Editing an antibody Fv against Mycobacterium tuberculosis MT1309

The target is the uncharacterized protein MT1309, or possibly one domain of it: AAIGLAVATAGTAGANTKDEAFIAQMESIGVTFSSPQVATQQAQLVCKKLASGETGTEIAEEVLSQTNLTTKQAAYFVVDATKAYCPQYASQLT

The starting Fv, numbered sequentially along each chain: VH: QVQLVQSGAEVKKPGASVKVSCKASGYTFTSHDIHWVRQAPGQGLEWMGYIKPSSGDAKYNEKFRGKATMTSDTSASTAYMELSSLRSDDTAVYYCARLDTGLNGFRYWGQGTTVTVSS VL: DIVMTQSPSTLSASVGDRVTITCKASQDFLIRRAWYQQKPGKAPKLLISDKGKLLSGVPSRFSGSGSGTEFTLTISSLQPDDFATYFCQQRLLVLFTFGQGTKLEIK

The two are predicted to dock like this:
């Protein structure tokens, strides 16, 4: 009972800090997600595309084609998702 | 050598449209995007967007969505920018430009096309 | 949006002077940068690209530097041919932004 309680409390408290920071960064420039789960999934898709060899510019162009985001919003989405979820690919963005 | 040669100056009345051309030579036209930059009289440079000749897709600075339409004709190695519903504050020099290969700087520029909108 | 601020807007200087033009961005991303010279009636000319790369044919008295949100163009010893308007430019993926320009005038 004590182990189950501690695990549930710790897991809940620690699991969302990175996601919350990313979402807050995106909201500060006018990008909102329907849920935190959608935000994380879209950010992880950016990472999957970088891993497959797509450039940050190509991914941002795809975002522009698939959404009503501005060029600023699309650029920062790709950069912020990379920094938050796959920072090993950050050098591909420069 | 890479060259970008633009169509000549235009004088238009408010409400008209104008289509500026940019003929590219000295490289494979579909290998690089063509960007458009405007400069109002006495003002700075303002990035408008680009056309990707390889796909025909264009991407726009939000300020110019609905005002500018960017296209290309790969058989003519020519990019176009059309401005609709012209107003006096659309008076400017419009440049086409291309990035340096593999870099972020606009190394190649057209000579500019002056568009004057006056009643 | 004041994403990028170029200063000063006008700079008066004499031949032989060292001059510095500054661009500041409001955010510290891995931003690609460039500097341009423009003379009246002419298209802009690229001087410096990423990481201070000086373009072929640009005099060595031009240099670019910067860190974080601030980057500069320096002319070490001003020549008569250098009186022009200068623009900084930044790029973040699909986003391109020019500074408002610095007119460098003879004093």
């Amino acid at each position: 009972a004590a182990i189950g309680l501690a695990v549930a409390t710790a897991g809940t408290a620690g699991a969302n800090t990175k996601d919350e920071a990313f979402i807050a960064q995106m909201e500060s420039i006018g990008v909102t997600f329907s849920s935190p789960q959608v935000a994380t999934q879209q950010a992880q898709l950016v990472c999957k595309k970088l891993a497959s060899g797509e450039t940050g510019t190509e991914i941002a162009e795809e975002v522009l084609s698939q959404t009503n985001l501005t060029t600023k919003q699309a650029a920062y989405f790709v950069v912020d998702a990379t920094k938050a979820y796959c920072p090993q690919y950050a050098s591909q963005l420069t | 050598q890479v060259q970008l040669v633009q169509s000549g100056a235009e004088v238009k009345k408010p409400g008209a449209s104008v289509k500026v051309s940019c003929k590219a030579s000295g490289y494979t036209f579909t290998s690089h995007d063509i960007h458009w930059v405007r400069q109002a009289p006495g003002q700075g440079l303002e990035w408008m967007g680009y056309i990707k000749p390889s796909s025909g897709d264009a991407k726009y600075n939000e300020k110019f969505r609905g005002k500018a339409t960017m296209t290309s004709d790969t058989s003519a190695s020519t990019a176009y920018m059309e401005l609709s519903s012209l107003r006096s504050d659309d008076t400017a020099v419009y440049y086409c430009a291309r990035l340096d290969t593999g870099l972020n700087g606009f190394r190649y520029w057209g000579q500019g096309t002056t568009v004057t909108v006056s009643s | 949006d004041i994403v990028m601020t170029q200063s000063p807007s006008t700079l008066s200087a004499s031949v032989g002077d060292r001059v510095t033009i500054t661009c500041k961005a409001s955010q510290d991303f891995l931003i690609r940068r460039a500097w341009y010279q423009q003379k009246p009636g002419k298209a802009p000319k690229l001087l410096i690209s990423d990481k201070g790369k000086l373009l072929s044919g640009v005099p060595s008295r031009f240099s670019g530097s910067g860190s974080g949100t601030e980057f500069t163009l320096t002319i070490s010893s001003l020549q008569p041919d250098d009186f022009a308007t200068y623009f900084c430019q930044q790029r973040l993926l699909v986003l391109f932004t020019f500074g408002q320009g610095t007119k460098l005038e003879i004093k």

All structures and binding outcomes here are computed predictions, and none comes from an assay.

1. Problem: Light-chain L30 grazes target A90 and T94, and light-chain V94 rests on target A60, L64 and T71. Which way does predicted affinity move with L30F and V94L? Solution: Downward, so the starting design stays. F30 reaches more of the target, including V79 and K83, while L94 keeps valine's partners. Extra bulk at 94 may fit poorly, but neither edit is isolated.

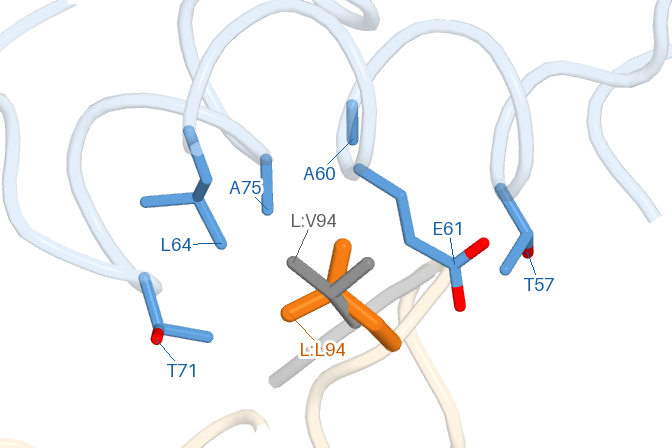
Light-chain V94L near target A60, L64 and T71, with the old side chain gray, the new one orange and target residues blue. The close-ups each come from a single predicted structure, whose polar contacts are dashed; the description keeps to bonds found in a majority of the models.

2. Problem: Light-chain Q27 touches target Y76, and light-chain F29 touches target Y76, V79 and K83. Does the Q27F, F29M candidate lose predicted affinity? Solution: No, it is preserved, though the edits are not kept. M29 has no stable contact, but F27 covers target Y76 and V79, perhaps compensating.

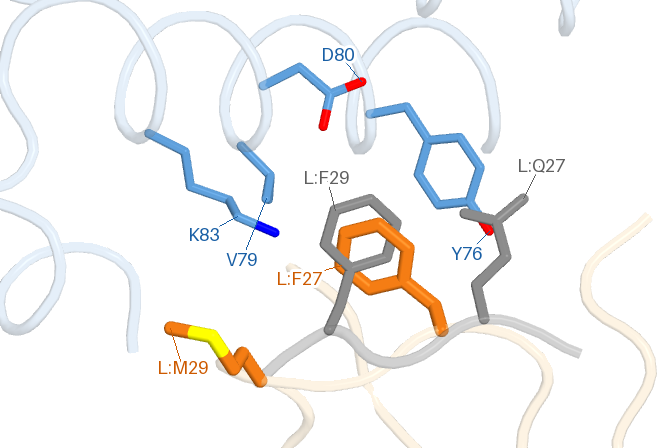
Light-chain Q27F and F29M near target Y76, V79 and K83.

3. Problem: Suppose light-chain L30I and V94I were present, where leucine grazes target A90 and T94 and valine meets target A60, L64 and T71. Would predicted binding be poorer? Solution: Yes, poorer. I30 settles against the same pair and I94 adds target T57 and E61, while heavy-chain K52 stops packing against that glutamate. Crowding may be responsible.

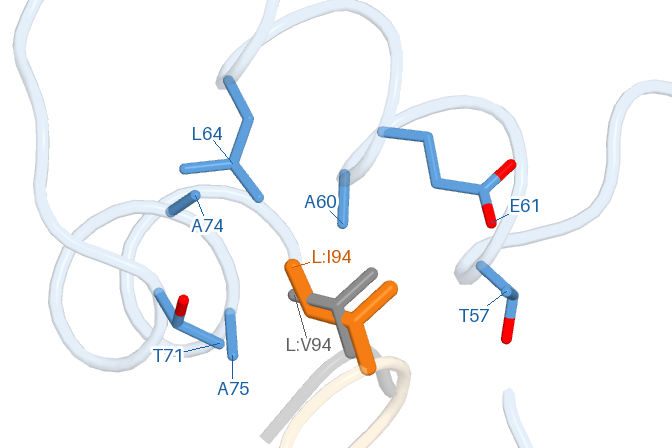
Light-chain V94I near target T57, A60 and E61.

4. Problem: Light-chain R32 brushes target T94, and light-chain V94 meets target A60, L64 and T71. Which way does predicted affinity move with R32L and V94H? Solution: Sharply downward. No reliable bound arrangement emerges, so contacts cannot explain the drop.

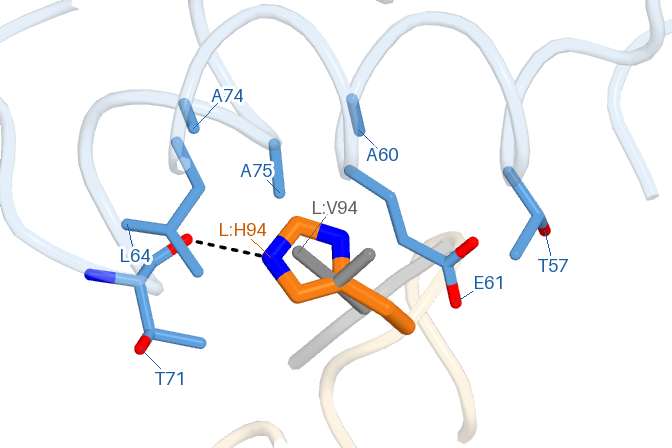
Light-chain V94H near target A60, L64 and T71.

5. Problem: At those same contacts, does the light-chain R32S, V94S candidate lose predicted affinity? Solution: Yes, affinity is lost. S32 has no lasting contact and S94 only skims the surface. Serine is probably too small and polar to replace valine's packing.

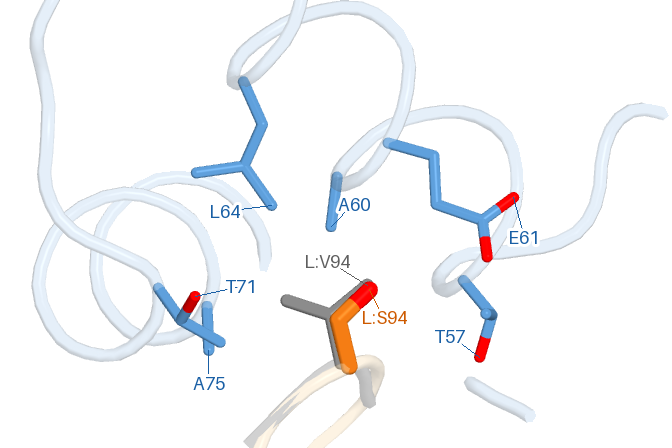
Light-chain V94S near target A60, L64 and T71.

6. Problem: Heavy-chain Y50 hydrogen-bonds to target E61, which also forms a salt bridge with heavy-chain K52. Suppose Y50H and K52N were present. Would predicted binding be poorer? Solution: Yes, far poorer. The complex cannot be modelled with confidence. Shorter side chains and a lost positive charge plausibly leave the glutamate without partners.

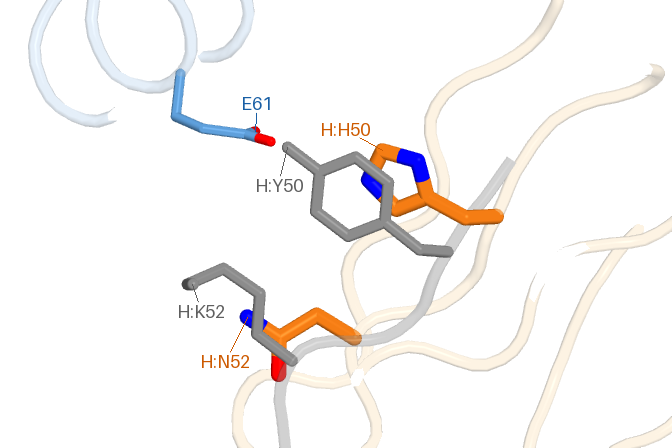
Heavy-chain Y50H and K52N near target E61.

7. Problem: Heavy-chain K59 touches target E61 and L64 and hydrogen-bonds to target S65, while light-chain L92 touches target A75, Y76 and V79. Which way does predicted affinity move with K59L and L92V? Solution: Upward, making this the best design so far. L59 lies against target L64 and T71, V92 keeps only target Y76, and the heavy-chain Y60 backbone bonds to target T71. The Fv may seat better, though neither edit alone can be credited.

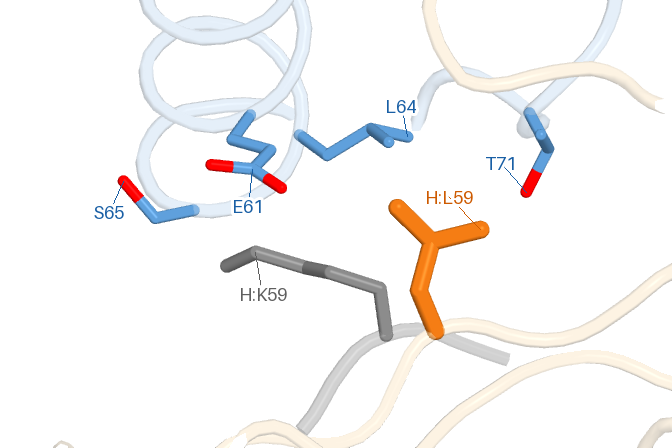
Heavy-chain K59L near target L64, S65 and T71.

8. Problem: Light-chain F29 now only grazes target K83, and light-chain V94 meets target T57, A60 and T71. Does the F29Y, V94L candidate lose predicted affinity? Solution: No, it holds level, and candidate 7 stays. Y29 hydrogen-bonds to target Q25 and D80, and L94 trades target T57 for E61. Heavy-chain W47 and L59 leave target T71, so gains and losses may cancel.

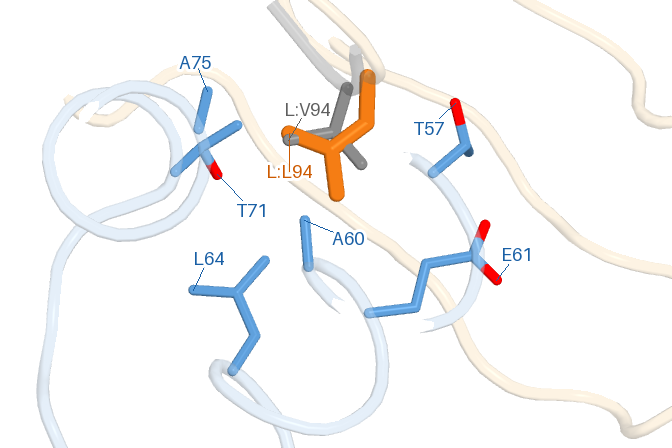
Light-chain V94L near target A60, E61 and T71.

9. Problem: Heavy-chain L59 touches target L64 and T71, and light-chain R32 grazes target L93 and T94. Light-chain L93 spans target G56, T57, A60, A75, V78, V79 and L93. Suppose L59K, R32S and L93V were present. Would predicted binding be poorer? Solution: No, better, and this becomes the best design so far. K59 regains its original contacts, S32 brushes target T94, and V93 touches just target G56 and A75. Shedding a bulky, poorly engaged arginine may help, but these contacts do not settle the cause.

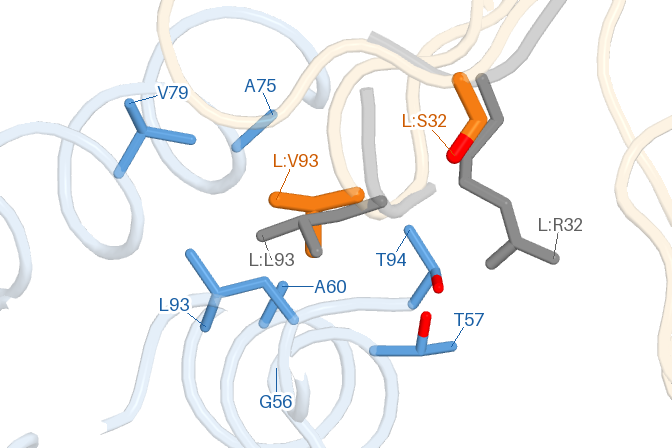
Light-chain L93V and R32S near target G56, A75 and T94.

10. Problem: Heavy-chain K52 pairs with target E61, and light-chain V94 meets target T57, A60 and T71. Which way does predicted affinity move with K52H and V94R? Solution: Steeply downward. The Fv binds in a different orientation, with H52 disengaged and R94 touching target L64 and pairing with target E61. The new salt bridge apparently cannot replace the old arrangement.

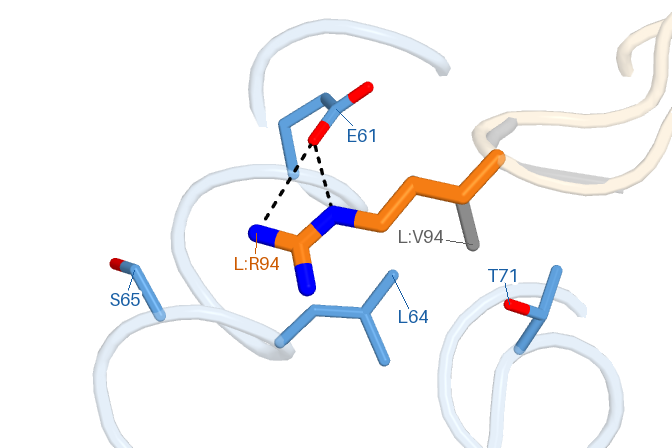
Light-chain V94R near target E61 and L64, with the old binder overlaid on the new pose.

11. Problem: Heavy-chain K59 contacts target E61, L64 and S65, and light-chain R91 hydrogen-bonds to target T57. Does the K59L, R91Y candidate lose predicted affinity? Solution: Yes, a great deal. L59 packs as in candidate 7 and Y91 keeps the hydrogen bond, but other packing on target T71, Y76 and K83 is lost. Because L59 is tolerated in candidate 7, suspicion falls on tyrosine's shape or lack of charge.

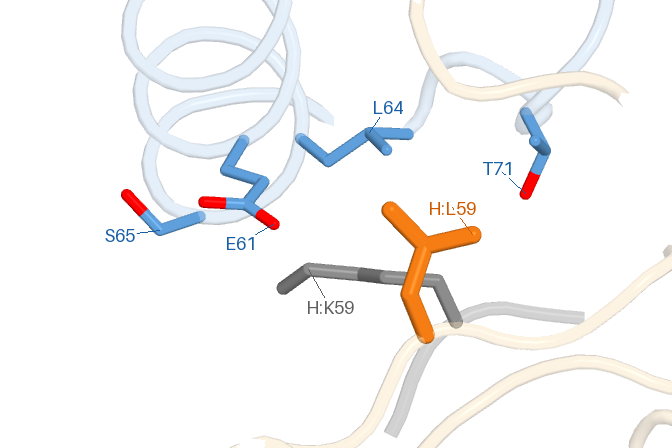
Heavy-chain K59L near target E61, L64 and T71.

12. Problem: Light-chain F29 now touches target V79, T82, K83 and A90, and light-chain V92 touches target Y76. Suppose F29Y and V92L were present. Would predicted binding be poorer? Solution: Yes, poorer. Y29 bonds to target D80 and L92 adds target V79, but heavy-chain K59 loses target E61 and S65. The local gains may come at the expense of the heavy chain's fit.

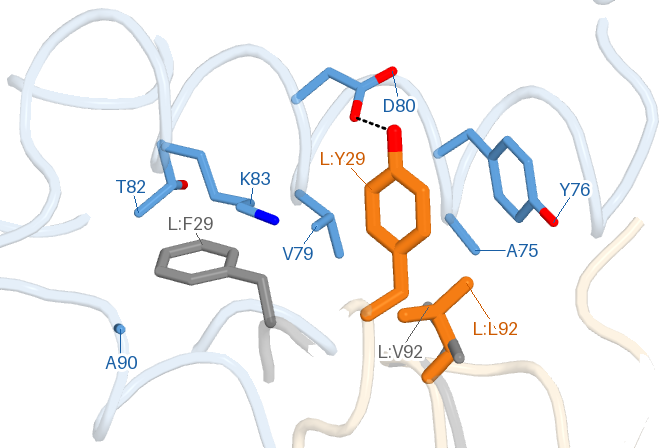
Light-chain F29Y and V92L near target Y76, V79 and D80.

13. Problem: Light-chain L30 rests on target A90 and L93, and light-chain R91 bonds to target T57. Which way does predicted affinity move with L30M and R91T? Solution: Downward. M30 keeps leucine's partners and adds target T94, whereas T91 loses steady contact. Threonine is probably too short to stand in for arginine.

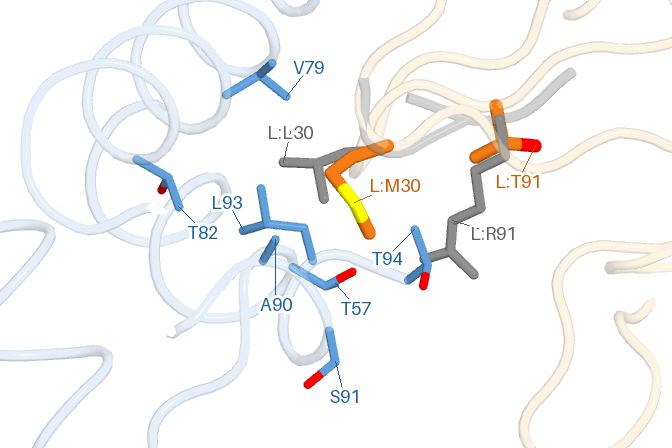
Light-chain L30M and R91T near target T57, A90 and L93.

14. Problem: Light-chain V92 touches target Y76, and light-chain V93 touches target G56 and A75. Does the V92L, V93L candidate lose predicted affinity? Solution: No, it is preserved, and candidate 9 stays. Both leucines recover their broad original contacts to no net benefit. This candidate differs from the start only by light-chain R32S, which suggests that edit supplies much of the predicted gain so far.

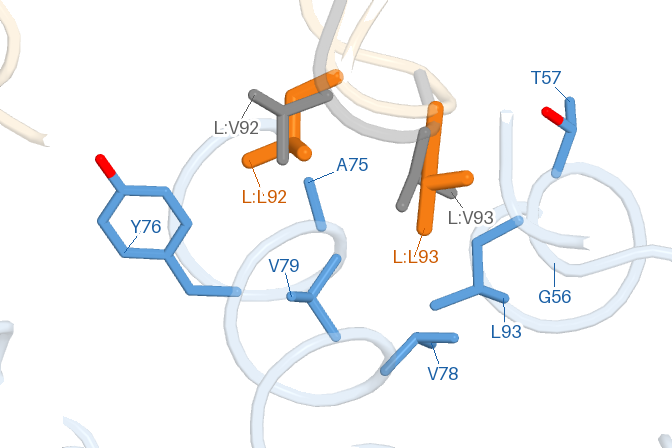
Light-chain V92L and V93L near target A75, Y76 and V79.

15. Problem: Heavy-chain D57 and light-chain I31 have no stable target contact, while light-chain V92 touches target Y76. Suppose D57S, I31T and V92L were present. Would predicted binding be poorer? Solution: Yes, poorer. S57 stays unengaged, T31 brushes target T94, and L92 adds target A75 and V79. As in candidate 12, heavy-chain W47 and K59 lose target T71 and S65 respectively, so L92 may sit poorly beside light-chain V93.

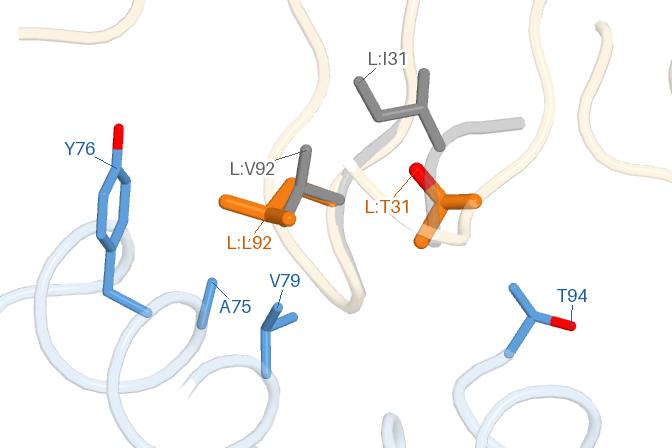
Light-chain V92L and I31T near target Y76, V79 and T94.

16. Problem: Light-chain F29 touches target V79, T82, K83 and A90, and light-chain L30 touches target A90 and L93. Which way does predicted affinity move with F29V and L30S? Solution: It stays about level, and the edits are not kept. V29 meets target Y76 and V79 while S30 disengages. The loop seems to compensate, as light-chain D28 pairs with target K83 and light-chain I31 reaches target L93.

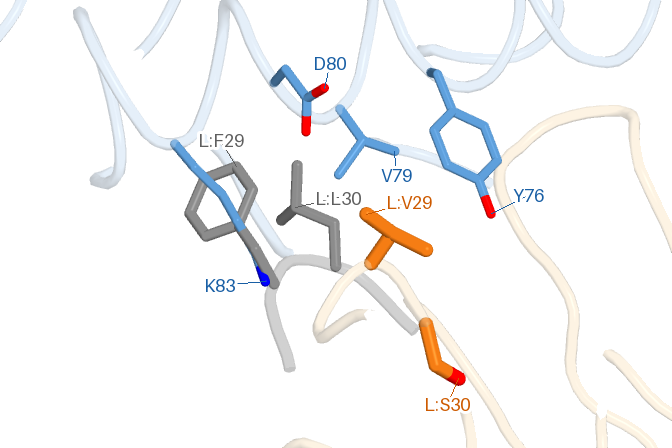
Light-chain F29V and L30S near target Y76, V79 and K83, with the old binder overlaid on the new pose.

17. Problem: Light-chain S32 grazes target T94, and light-chain V93 touches target G56 and A75. Does the S32Y, V93N candidate lose predicted affinity? Solution: Yes, affinity is lost. Y32 lies against target T94, and N93 bonds to the target A75 backbone. That bond may not repay burying a polar amide, and renewed bulk at 32 could also cost.

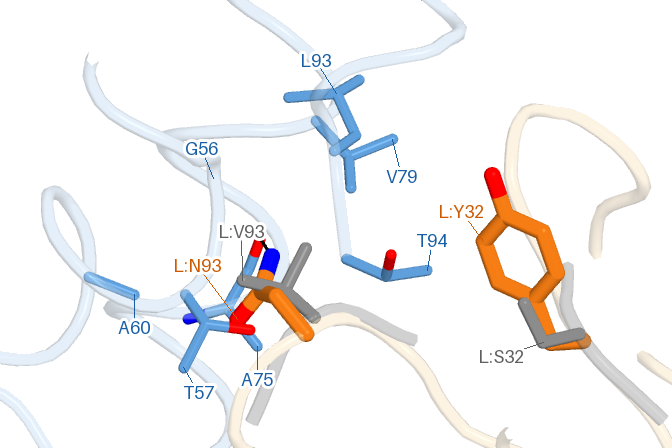
Light-chain V93N and S32Y near target G56, A75 and T94.

18. Problem: Heavy-chain N104 brushes target T94, and light-chain Q27 touches target Y76. Suppose N104H and Q27L were present. Would predicted binding be poorer? Solution: Yes, much poorer. H104 rests on target T94 and L27 on target Y76 and V79. Contacts are only gained, so they leave the result unexplained.

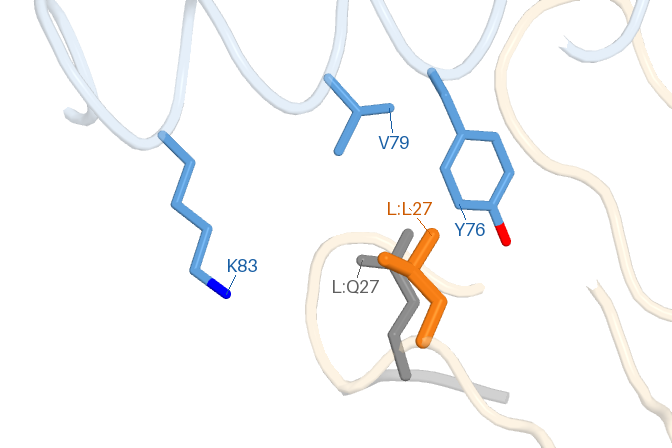
Light-chain Q27L near target Y76, V79 and K83.

19. Problem: Light-chain F29 touches target V79, T82, K83 and A90, and light-chain L30 touches target A90 and L93. Which way does predicted affinity move with F29Y and L30F? Solution: Slightly upward, and both edits are kept. Y29 hydrogen-bonds to target Q25 and D80, while F30 covers target V79, K83, A90 and L93. The rings may cooperate, with F30 filling surface that residue 29 vacates.

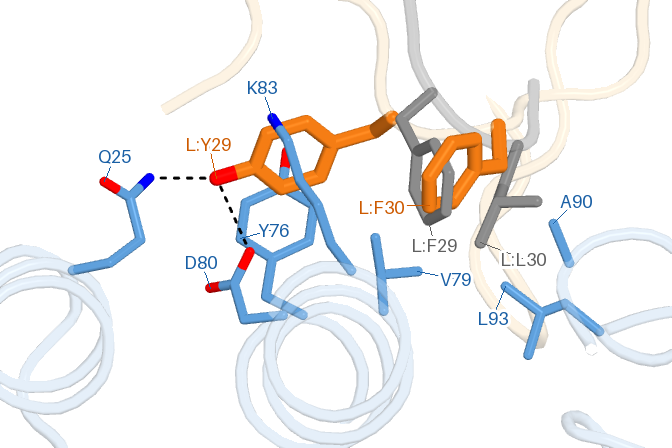
Light-chain F29Y and L30F near target Q25, D80, K83 and A90.

Candidate 19 is the best overall and is predicted to bind far better than the start, with a confidently modelled interface. It carries light-chain F29Y, L30F, R32S, L92V and L93V with the original heavy chain: VH: QVQLVQSGAEVKKPGASVKVSCKASGYTFTSHDIHWVRQAPGQGLEWMGYIKPSSGDAKYNEKFRGKATMTSDTSASTAYMELSSLRSDDTAVYYCARLDTGLNGFRYWGQGTTVTVSS VL: DIVMTQSPSTLSASVGDRVTITCKASQDYFISRAWYQQKPGKAPKLLISDKGKLLSGVPSRFSGSGSGTEFTLTISSLQPDDFATYFCQQRVVVLFTFGQGTKLEIK

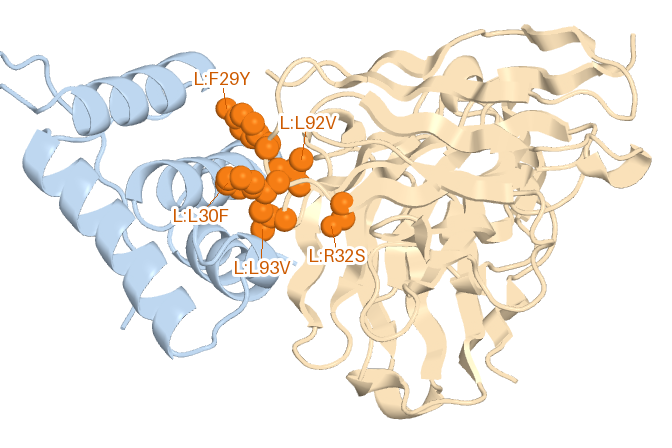
The final complex, with the target pale blue, the binder pale orange and side chains that differ from the start as orange spheres.

The predictions favor a binder that meets target E61 with a hydrogen-bond donor and a positive charge, as heavy-chain Y50 and K52 do, and reaches target T57 with light-chain R91. They favor valine at light-chain 94, against target A60 and T71, where no candidate with a larger or more polar residue improves. Light-chain 92 and 93 suit aliphatic side chains facing target G56, A75 and Y76, with two valines about as good as two leucines, and light-chain 32 suits a small serine. Light-chain 29 and 30 are more forgiving, with a slight preference for tyrosine and phenylalanine together over target V79, D80 and K83.

Because the edits come in groups, the warnings are inferences. The predictions discourage removing the partners of target E61, replacing light-chain R91, putting polar residues at light-chain 93 or 94, and adding bulk merely to gain contacts.